# Side-chain replacements in a nanobody against LSm3

The target is U6 snRNA-associated Sm-like protein LSm3.

Target sequence: MVDEVDQQQTTNTVEESLDLIRLSLDELIYVKMRNDQELRGRLHAYDERLNMILGDVEETVMTIETDEETYEEIYKYTKQNIPMLFVRGDGVVLVAPPLRVG

Starting nanobody, numbered sequentially rather than by an antibody scheme: DVQLVESGGGLVQPGGSLRLSCAASGFTSGITEMGWFRQAPGKEREFIGSIVIEDDNTFYAVSEKGRFTISRDNSKNTLYLQMNSLRPEDTAVYYCAANQYRNGRYSGYWGQGTLVTVSS

Folding the sequences together gives this model.
């Protein structure tokens, strides 16, 4: 049926993100935040506004710095571990299942 | 460091109420939110709810709405969990947690937990 309405209701990315988050309960999840912050952690809980509780979180922040010796731009990845982190849903850009090794 | 000290746990009958307290002390500047978790025997730690310090917005897990209320005393860095209509399934160790953002870094802190037993 060529005239069947496409699921344009699927433009509700929050619902798609919630489905992905639900499948990730008690699993490793990837979260990209608005400030170039990436989080990888075990998903303990979430709500319908994409608020999440992550455990054993690895935070990665990418910055671009100028190397004082070469004067070239260098990608720097700063990592830290956070035992528990509450992630505000209003800062979330993207959620994804664990992609690969951390 | 932030230190979190829970109090108020104990034995309570089904249908009863209990209020838990969590006092935050130490370097509390930069705490962005505080929350409650619980862990029942043989289960994973479960989010109950949290409060954002800046605006006092509260967030509750889907499974725990309606019987539990999170609040805090703005002047004391003290978080509360009011639990009403308690059931045996609410038996767990209840943990206070806090997130802190300082110097571009997040830190998470846990209390030692307080046991709540709901038993007929």
């Amino acid at each position: 049926m060529v005239d069947e309405v496409d699921q344009q209701q699927t433009t509700n990315t929050v619902e798609e993100s919630l489905d992905l988050i639900r499948l990730s309960l008690d699993e490793l999840i990837y979260v990209k935040m608005r400030n170039d912050q990436e989080l990888r952690g075990r998903l303990h809980a979430y709500d319908e506004r994409l608020n999440m509780i992550l455990g054993d979180v690895e935070e990665t922040v990418m910055t671009i710095e100028t190397d004082e010796e070469t004067y070239e731009e260098i990608y720097k990845y700063t990592k830290q571990n956070i035992p528990m982190l509450f992630v505000r849903g209003d800062g979330v850009v993207l959620v994804a299942p664990p992609l690969r090794v951390g | 460091d932030v230190q979190l000290v829970e109090s108020g746990g104990g034995l309570v009958q089904p249908g009863g109420s209990l209020r838990l307290s969590c006092a935050a002390s130490g370097f509390t500047s930069g705490i962005t939110e505080m929350g409650w978790f619980r862990q029942a025997p043989g289960k994973e730690r479960e989010f109950i709810g949290s409060i954002v310090i800046e605006d006092d917005n509260t967030f509750y897990a889907v499974s725990e709405k309606g019987r539990f209320t999170i609040s805090r005393d703005n002047s004391k860095n003290t978080l509360y969990l009011q639990m009403n209509s308690l059931r045996p399934e609410d038996t767990a160790v209840y943990y206070c947690a806090a997130n802190q953002y300082r110097n571009g870094r997040y830190s998470g802190y846990w209390g030692q937990g307080t046991l709540v037993t709901v038993s007929s």

All structures and binding changes here are computed predictions, not measurements.

## Round 1: E33R

Is it true that E33R, in the binder's CDR1, would leave binding unaffected?

Result: No, predicted binding drops sharply. Binder Glu33 rests against target Phe86, whereas the arginine variant has no reliable placement on the target. A long, positive side chain may be hard to accommodate here, especially with target Arg88 nearby. The starting design is kept.

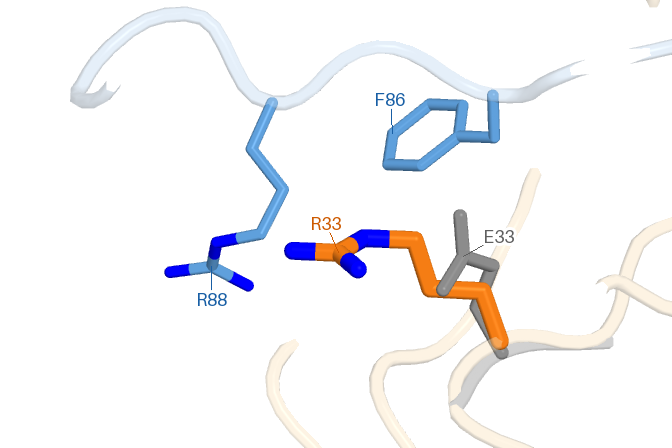
E33R laid onto the earlier design's pose near target Phe86 and Arg88, with the old side chain gray, the new one orange and target residues blue. In every panel, a dashed line is a polar contact in that particular model; the discussion ignores those that don't recur across predictions.

## Round 2: S107T

Statement: S107T, in CDR3, would impair recognition of the target. True?

Result: Not true; predicted recognition stays steady. Binder Ser107 only grazes target Ile82, and threonine makes no consistent contact, so its extra methyl group seems to have nothing to fill. Elsewhere, binder Phe59 picks up a contact with target Asp47, without evident benefit. The replacement is dropped.

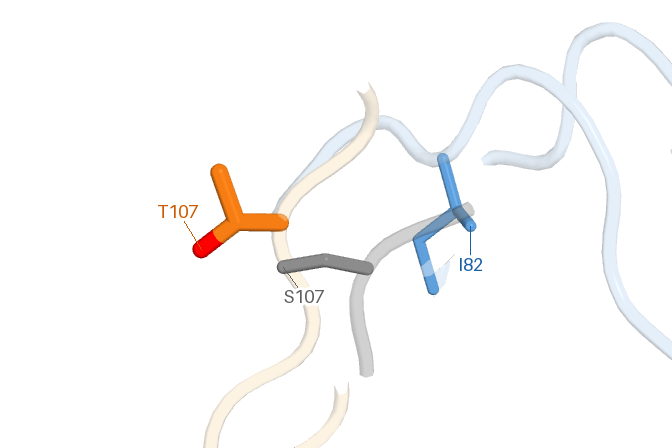
S107T beside target Ile82.

## Round 3: Y106F

Is Y106F, in CDR3, likely to strengthen binding?

Result: No, it is predicted to be neutral. Phenylalanine lies against target Ile82 and Leu85 just as binder Tyr106 does. In this design the ring appears to do the work on those hydrophobic side chains, and the hydroxyl adds little. Tyr106 stays.

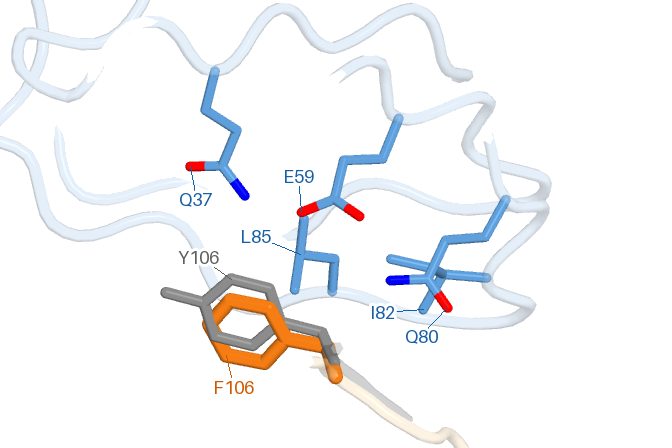
Y106F with target Gln37, Glu59, Gln80, Ile82 and Leu85.

## Round 4: A98R/G108R

Does the CDR3 pair A98R/G108R raise, lower or preserve binding?

Result: It lowers predicted binding greatly. Binder Ala98 lightly brushes target Met84, and binder Gly108 does the same to target Ile82 and Pro83. With both arginines, no dependable complex emerges. Two large, charged side chains probably suit this nonpolar stretch poorly, though neither can be blamed alone. The starting design remains the best design so far.

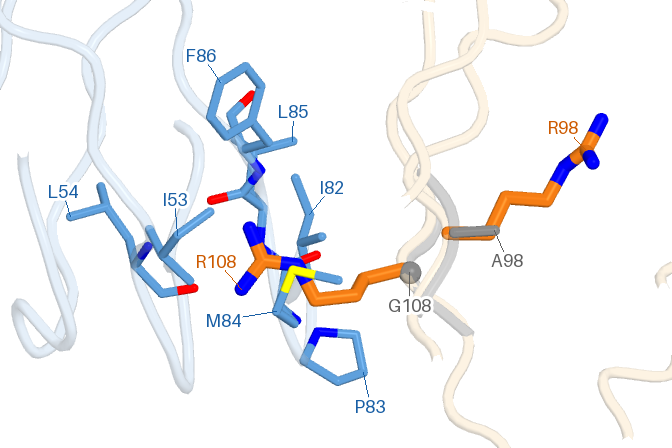
A98R/G108R laid onto the earlier design's pose, with target residues including Ile82, Pro83 and Met84.

## Round 5: R105S

If we introduced R105S in CDR3, should we expect the binder to improve?

Result: No, expect no meaningful change. Binder Arg105 has no lasting contact with the target, and serine only just reaches target Gln80. The position seems peripheral, which would explain why removing its charge matters so little. Arg105 is retained.

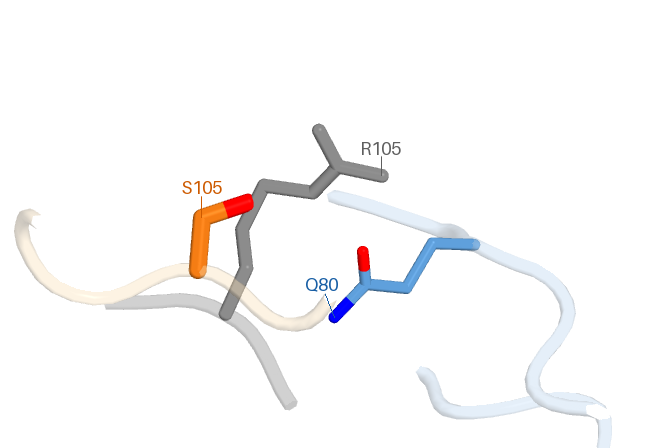
R105S near target Gln80.

## Round 6: A97G/G108P

Is it true that A97G/G108P, both in CDR3, would leave binding unaffected?

Result: No, binding is predicted to rise. Where binder Gly108 skims target Ile82 and Pro83, the new proline sits against Pro83. Binder position 97 stays at the fringe of target Met84 as either alanine or glycine. In CDR2, binder Glu54 gains a salt bridge to target Arg88, and binder Phe59 adds contacts with target Tyr46 and Asp47.

Proline may supply nonpolar surface and stiffen the loop, but the gain belongs to the pair, since neither is tested alone. Both are carried forward in the best design so far.

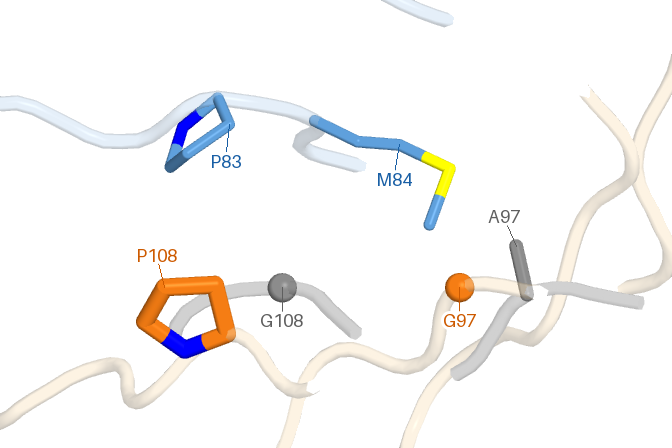
A97G/G108P with target Pro83 and Met84.

## Round 7: F59M/Y106F

Statement: F59M/Y106F, spanning CDR2 and CDR3, would impair recognition. True?

Result: True, predicted recognition is severely impaired. Binder Phe59 covers target Ala45, Tyr46, Asp47, Asn51, Ile53 and Phe86; methionine reaches much the same patch, trading Asp47 for Met52. Binder Phe106 still meets target Ile82 and Leu85, but the backbone hydrogen bond from Tyr106 to target Gln80 is gone. Binder Phe47 also gains target Ala45, while binder Glu33 loses target Met84.

Y106F is neutral in round 3, so suspicion falls on flexible methionine as a poor substitute for a flat ring. That round uses an earlier design, however, so Y106F may contribute here. Neither replacement is kept.

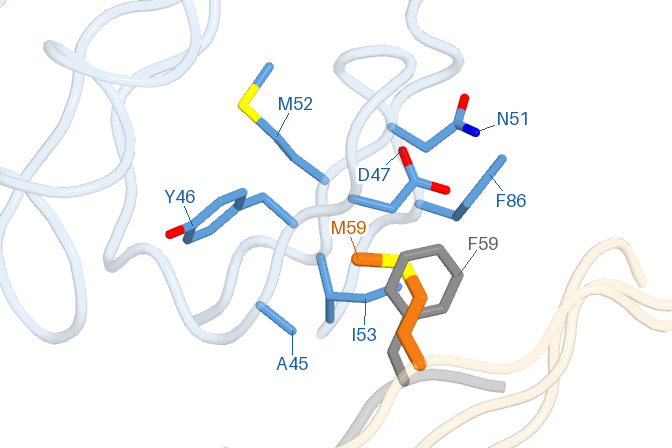
F59M among target Ala45, Tyr46, Asp47, Asn51, Met52, Ile53 and Phe86.

## Round 8: N57R

Is N57R, in CDR2, likely to strengthen binding?

Result: No, the prediction is about neutral. Binder Asn57 hardly reaches target Asp47, while arginine forms a hydrogen bond to target Asn51. Binder Tyr106 also settles against target Gln80. The new bond may only repay the cost of ordering a long side chain and drawing it out of water. Asn57 stays.

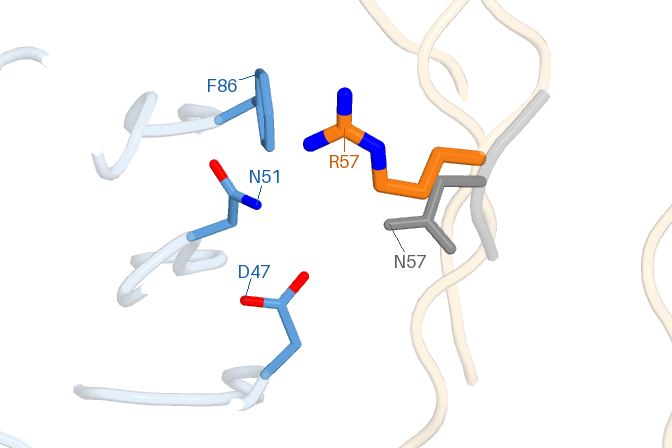
N57R near target Asp47, Asn51 and Phe86.

## Round 9: N99T

Does N99T, in CDR3, raise, lower or preserve binding?

Result: It raises predicted binding. At binder position 99, both asparagine and threonine hydrogen-bond to the backbone of target Met84, so the new contacts lie elsewhere. Binder Glu33 gains a hydrogen bond to the backbone of target Leu85, and binder Tyr106 gains one to target Gln37 while also leaning on target Glu59.

Compact, branched threonine may hold the same bond while letting its neighbors fit more closely. Thr99 joins the best design so far.

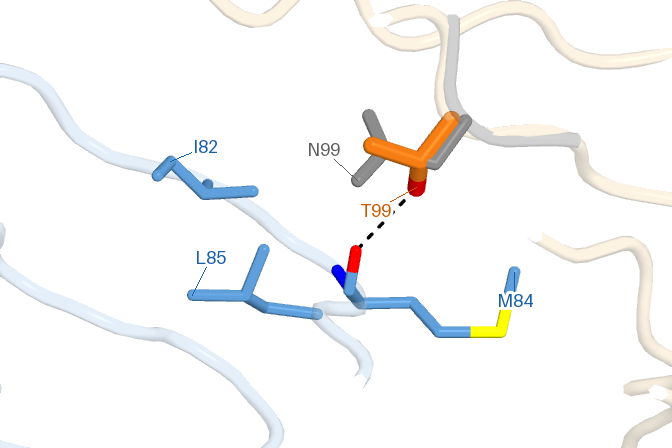
N99T alongside target Ile82, Met84 and Leu85.

## Round 10: Y106V

If we introduced Y106V in CDR3, should we expect the binder to improve?

Result: No, expect a steep decline. Binder Tyr106 spans target Glu59, Gln80, Ile82 and Leu85, with a hydrogen bond to target Gln37 and a backbone one to Gln80. The valine variant cannot be placed with confidence. Valine is hydrophobic too, but probably too short to cover what an aromatic ring does. Tyr106 is retained.

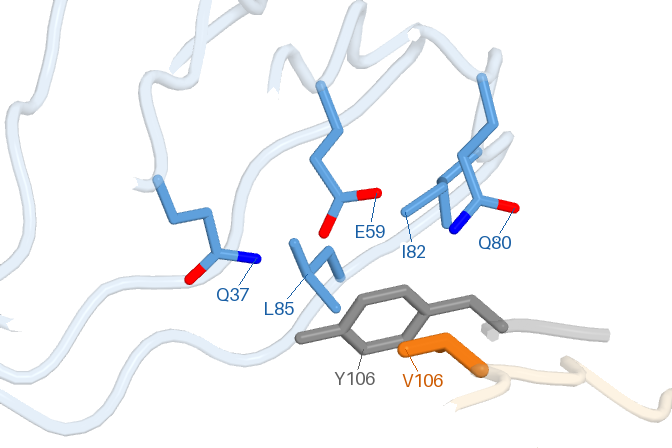
Y106V with target Gln37, Glu59, Gln80, Ile82 and Leu85.

## Round 11: G35Y

Is it true that G35Y, in CDR1, would leave binding unaffected?

Result: Yes, predicted binding is essentially unaffected. Binder Gly35 has only a glancing contact with target Met84, and tyrosine makes a fuller one. Binder Phe47 also gains contact with that methionine, but binder Glu33 loses it. The added bulk seems to redistribute packing without improving it, and Gly35 stays.

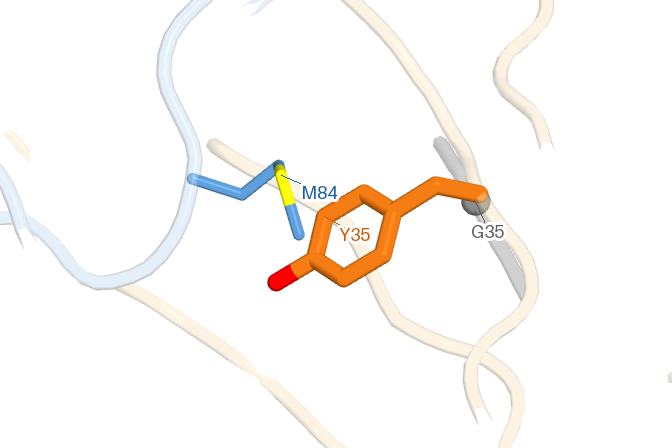
G35Y beside target Met84.

## Round 12: F59S

Statement: F59S, in CDR2, would impair recognition. True?

Result: True, recognition is predicted to suffer badly. Binder Phe59 lies across target Ala45, Tyr46, Asp47, Asn51, Ile53 and Phe86, and with serine the modelled complex becomes uncertain. A small polar group presumably leaves this broad patch uncovered. Together with round 7, this suggests that the ring itself matters. The replacement is discarded.

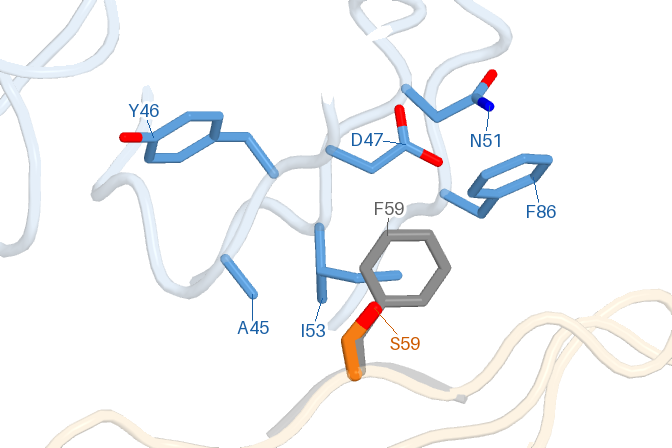
F59S laid onto the earlier design's pose, with target Ala45, Tyr46, Asp47, Asn51, Ile53 and Phe86.

## Round 13: E33V

Is E33V, in CDR1, likely to strengthen binding?

Result: Yes, stronger binding is predicted. Binder Glu33 contacts target Met84, Leu85 and Phe86 and hydrogen-bonds to the backbone of the last two. Valine keeps only the packing against Met84 and Phe86.

The design improves despite losing those bonds, perhaps because burying a charge among hydrophobic side chains costs more than the bonds return. A preference for a compact, nonpolar residue also fits the outcome with arginine in round 1. Val33 enters the best design so far.

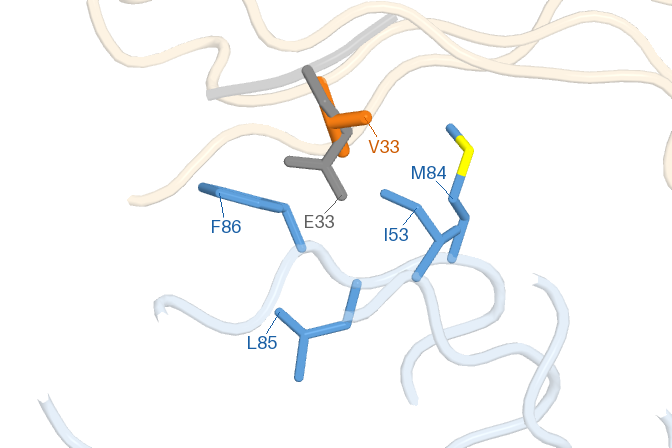
E33V with target Ile53, Met84, Leu85 and Phe86.

## Round 14: G97S/T99A

Does the CDR3 pair G97S/T99A raise, lower or preserve binding?

Result: It lowers predicted binding by a wide margin. Binder Ser97, like glycine, scarcely meets target Met84. Binder Ala99 lacks threonine's hydroxyl and loses the hydrogen bond to that methionine's backbone. Binder Tyr106 also gives up its bond to target Gln37 and its packing with target Glu59 and Gln80.

Losing the anchor at position 99 is a plausible cause, but an effect of Ser97 cannot be excluded. Gly97 and Thr99 stay.

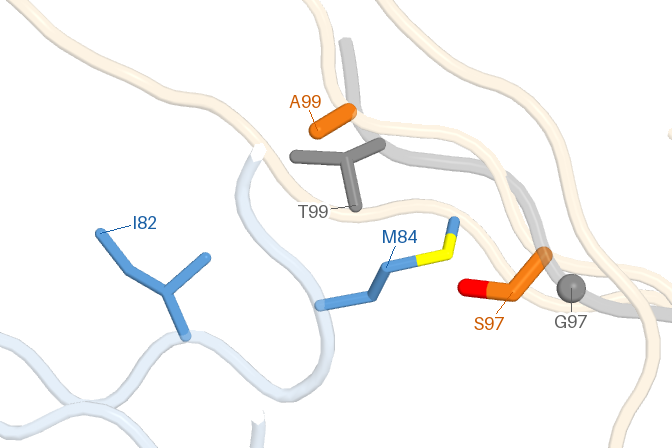
G97S/T99A near target Ile82 and Met84.

## Round 15: S50V

If we introduced S50V in CDR2, should we expect the binder to improve?

Result: No, expect little difference. Binder Ser50 sits just within reach of target Ile53 and Met84, and valine presses against both. The chemistry looks well matched, so the contacts do not explain the lack of gain. Ser50 is kept.

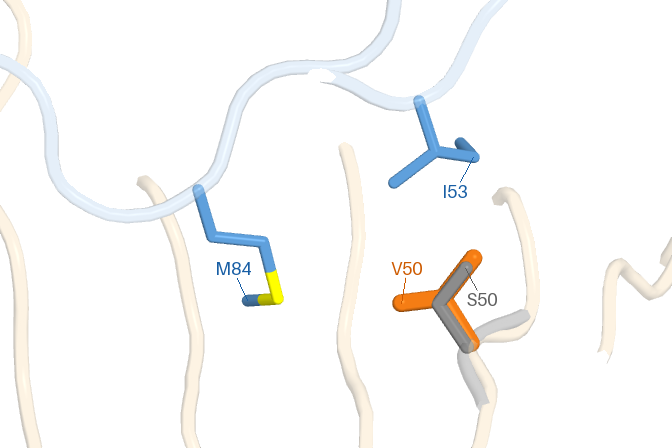
S50V beside target Ile53 and Met84.

## Round 16: V33K/R105S

Is it true that V33K/R105S, spanning CDR1 and CDR3, would leave binding unaffected?

Result: No, predicted binding falls heavily. Binder Val33 nestles against target Met84 and Phe86, while binder Arg105 merely brushes target Gln80. The variant has no trustworthy bound arrangement. R105S alone is neutral on the starting design, so lysine is the likelier cause: like arginine in round 1, it brings a long, positive side chain to a hydrophobic spot. Neither replacement is adopted.

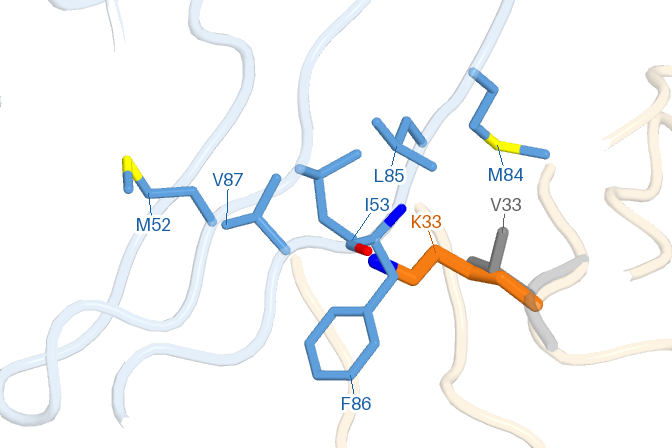
V33K laid onto the earlier design's pose, with target residues including Met84, Leu85 and Phe86.

## Round 17: R105A

Statement: R105A, in CDR3, would impair recognition. True?

Result: Not true; recognition is predicted to hold steady. Binder position 105 makes only faint contact with target Gln80 as either arginine or alanine. As in round 5, the long side chain appears dispensable, but removing it brings no advantage. The best design so far is unchanged.

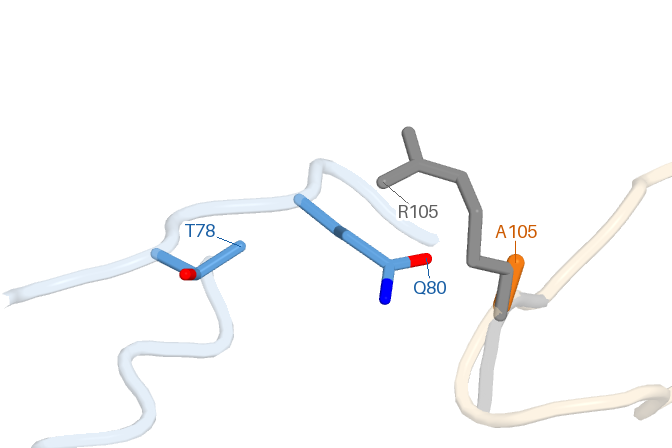
R105A near target Thr78 and Gln80.

## The final design

The overall best design carries E33V/A97G/N99T/G108P. It is predicted to bind far better than the starting nanobody, and its interface is modelled with confidence.

Final sequence: DVQLVESGGGLVQPGGSLRLSCAASGFTSGITVMGWFRQAPGKEREFIGSIVIEDDNTFYAVSEKGRFTISRDNSKNTLYLQMNSLRPEDTAVYYCGATQYRNGRYSPYWGQGTLVTVSS

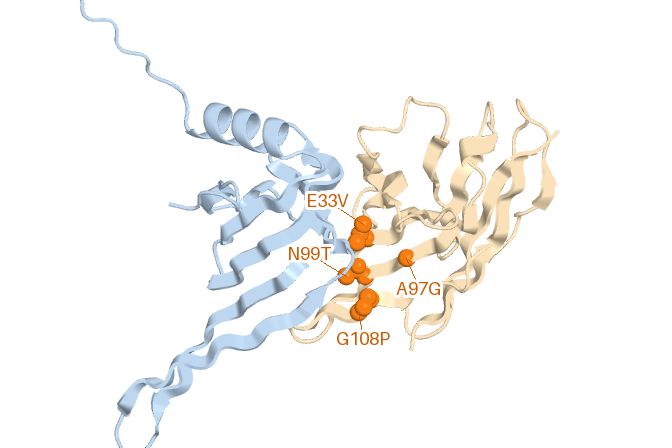
The whole final complex, with the target pale blue, the binder pale orange and side chains that differ from the start as orange spheres.

## What LSm3 wants from a binder

The predictions favor nonpolar cover for the target stretch from Ile82 to Phe86 and for nearby target Ile53. Binder Val33 and Phe37 meet target Met84, binder Val33 and Val52 meet target Phe86, and binder Pro108 and Trp110 meet target Pro83. The evidence for Pro108 comes only in partnership with Gly97. The framework extends this surface, with binder Phe47 on target His44 and Ile53, and binder Val62 on target Leu25.

Aromatic rings are favored at binder positions 59 and 106. Phe59 covers the patch around target Tyr46, Ile53 and Phe86, while Tyr106 lies on target Ile82 and Leu85 and hydrogen-bonds to target Gln37 and Gln80. Binder position 99 does best with threonine, a compact partner for the backbone of target Met84, and acidic binder Glu54 pairs with target Arg88.

The predictions disfavor a positive charge at binder position 33, small side chains at 59 or 106, arginines at 98 and 108 together, and probably the loss of hydrogen bonding at 99. The replacements tried at binder positions 35, 50, 57, 105 and 107 make little difference on their own, even when they add contacts. Matching the chemistry at the central positions appears to matter more than touching more of the target.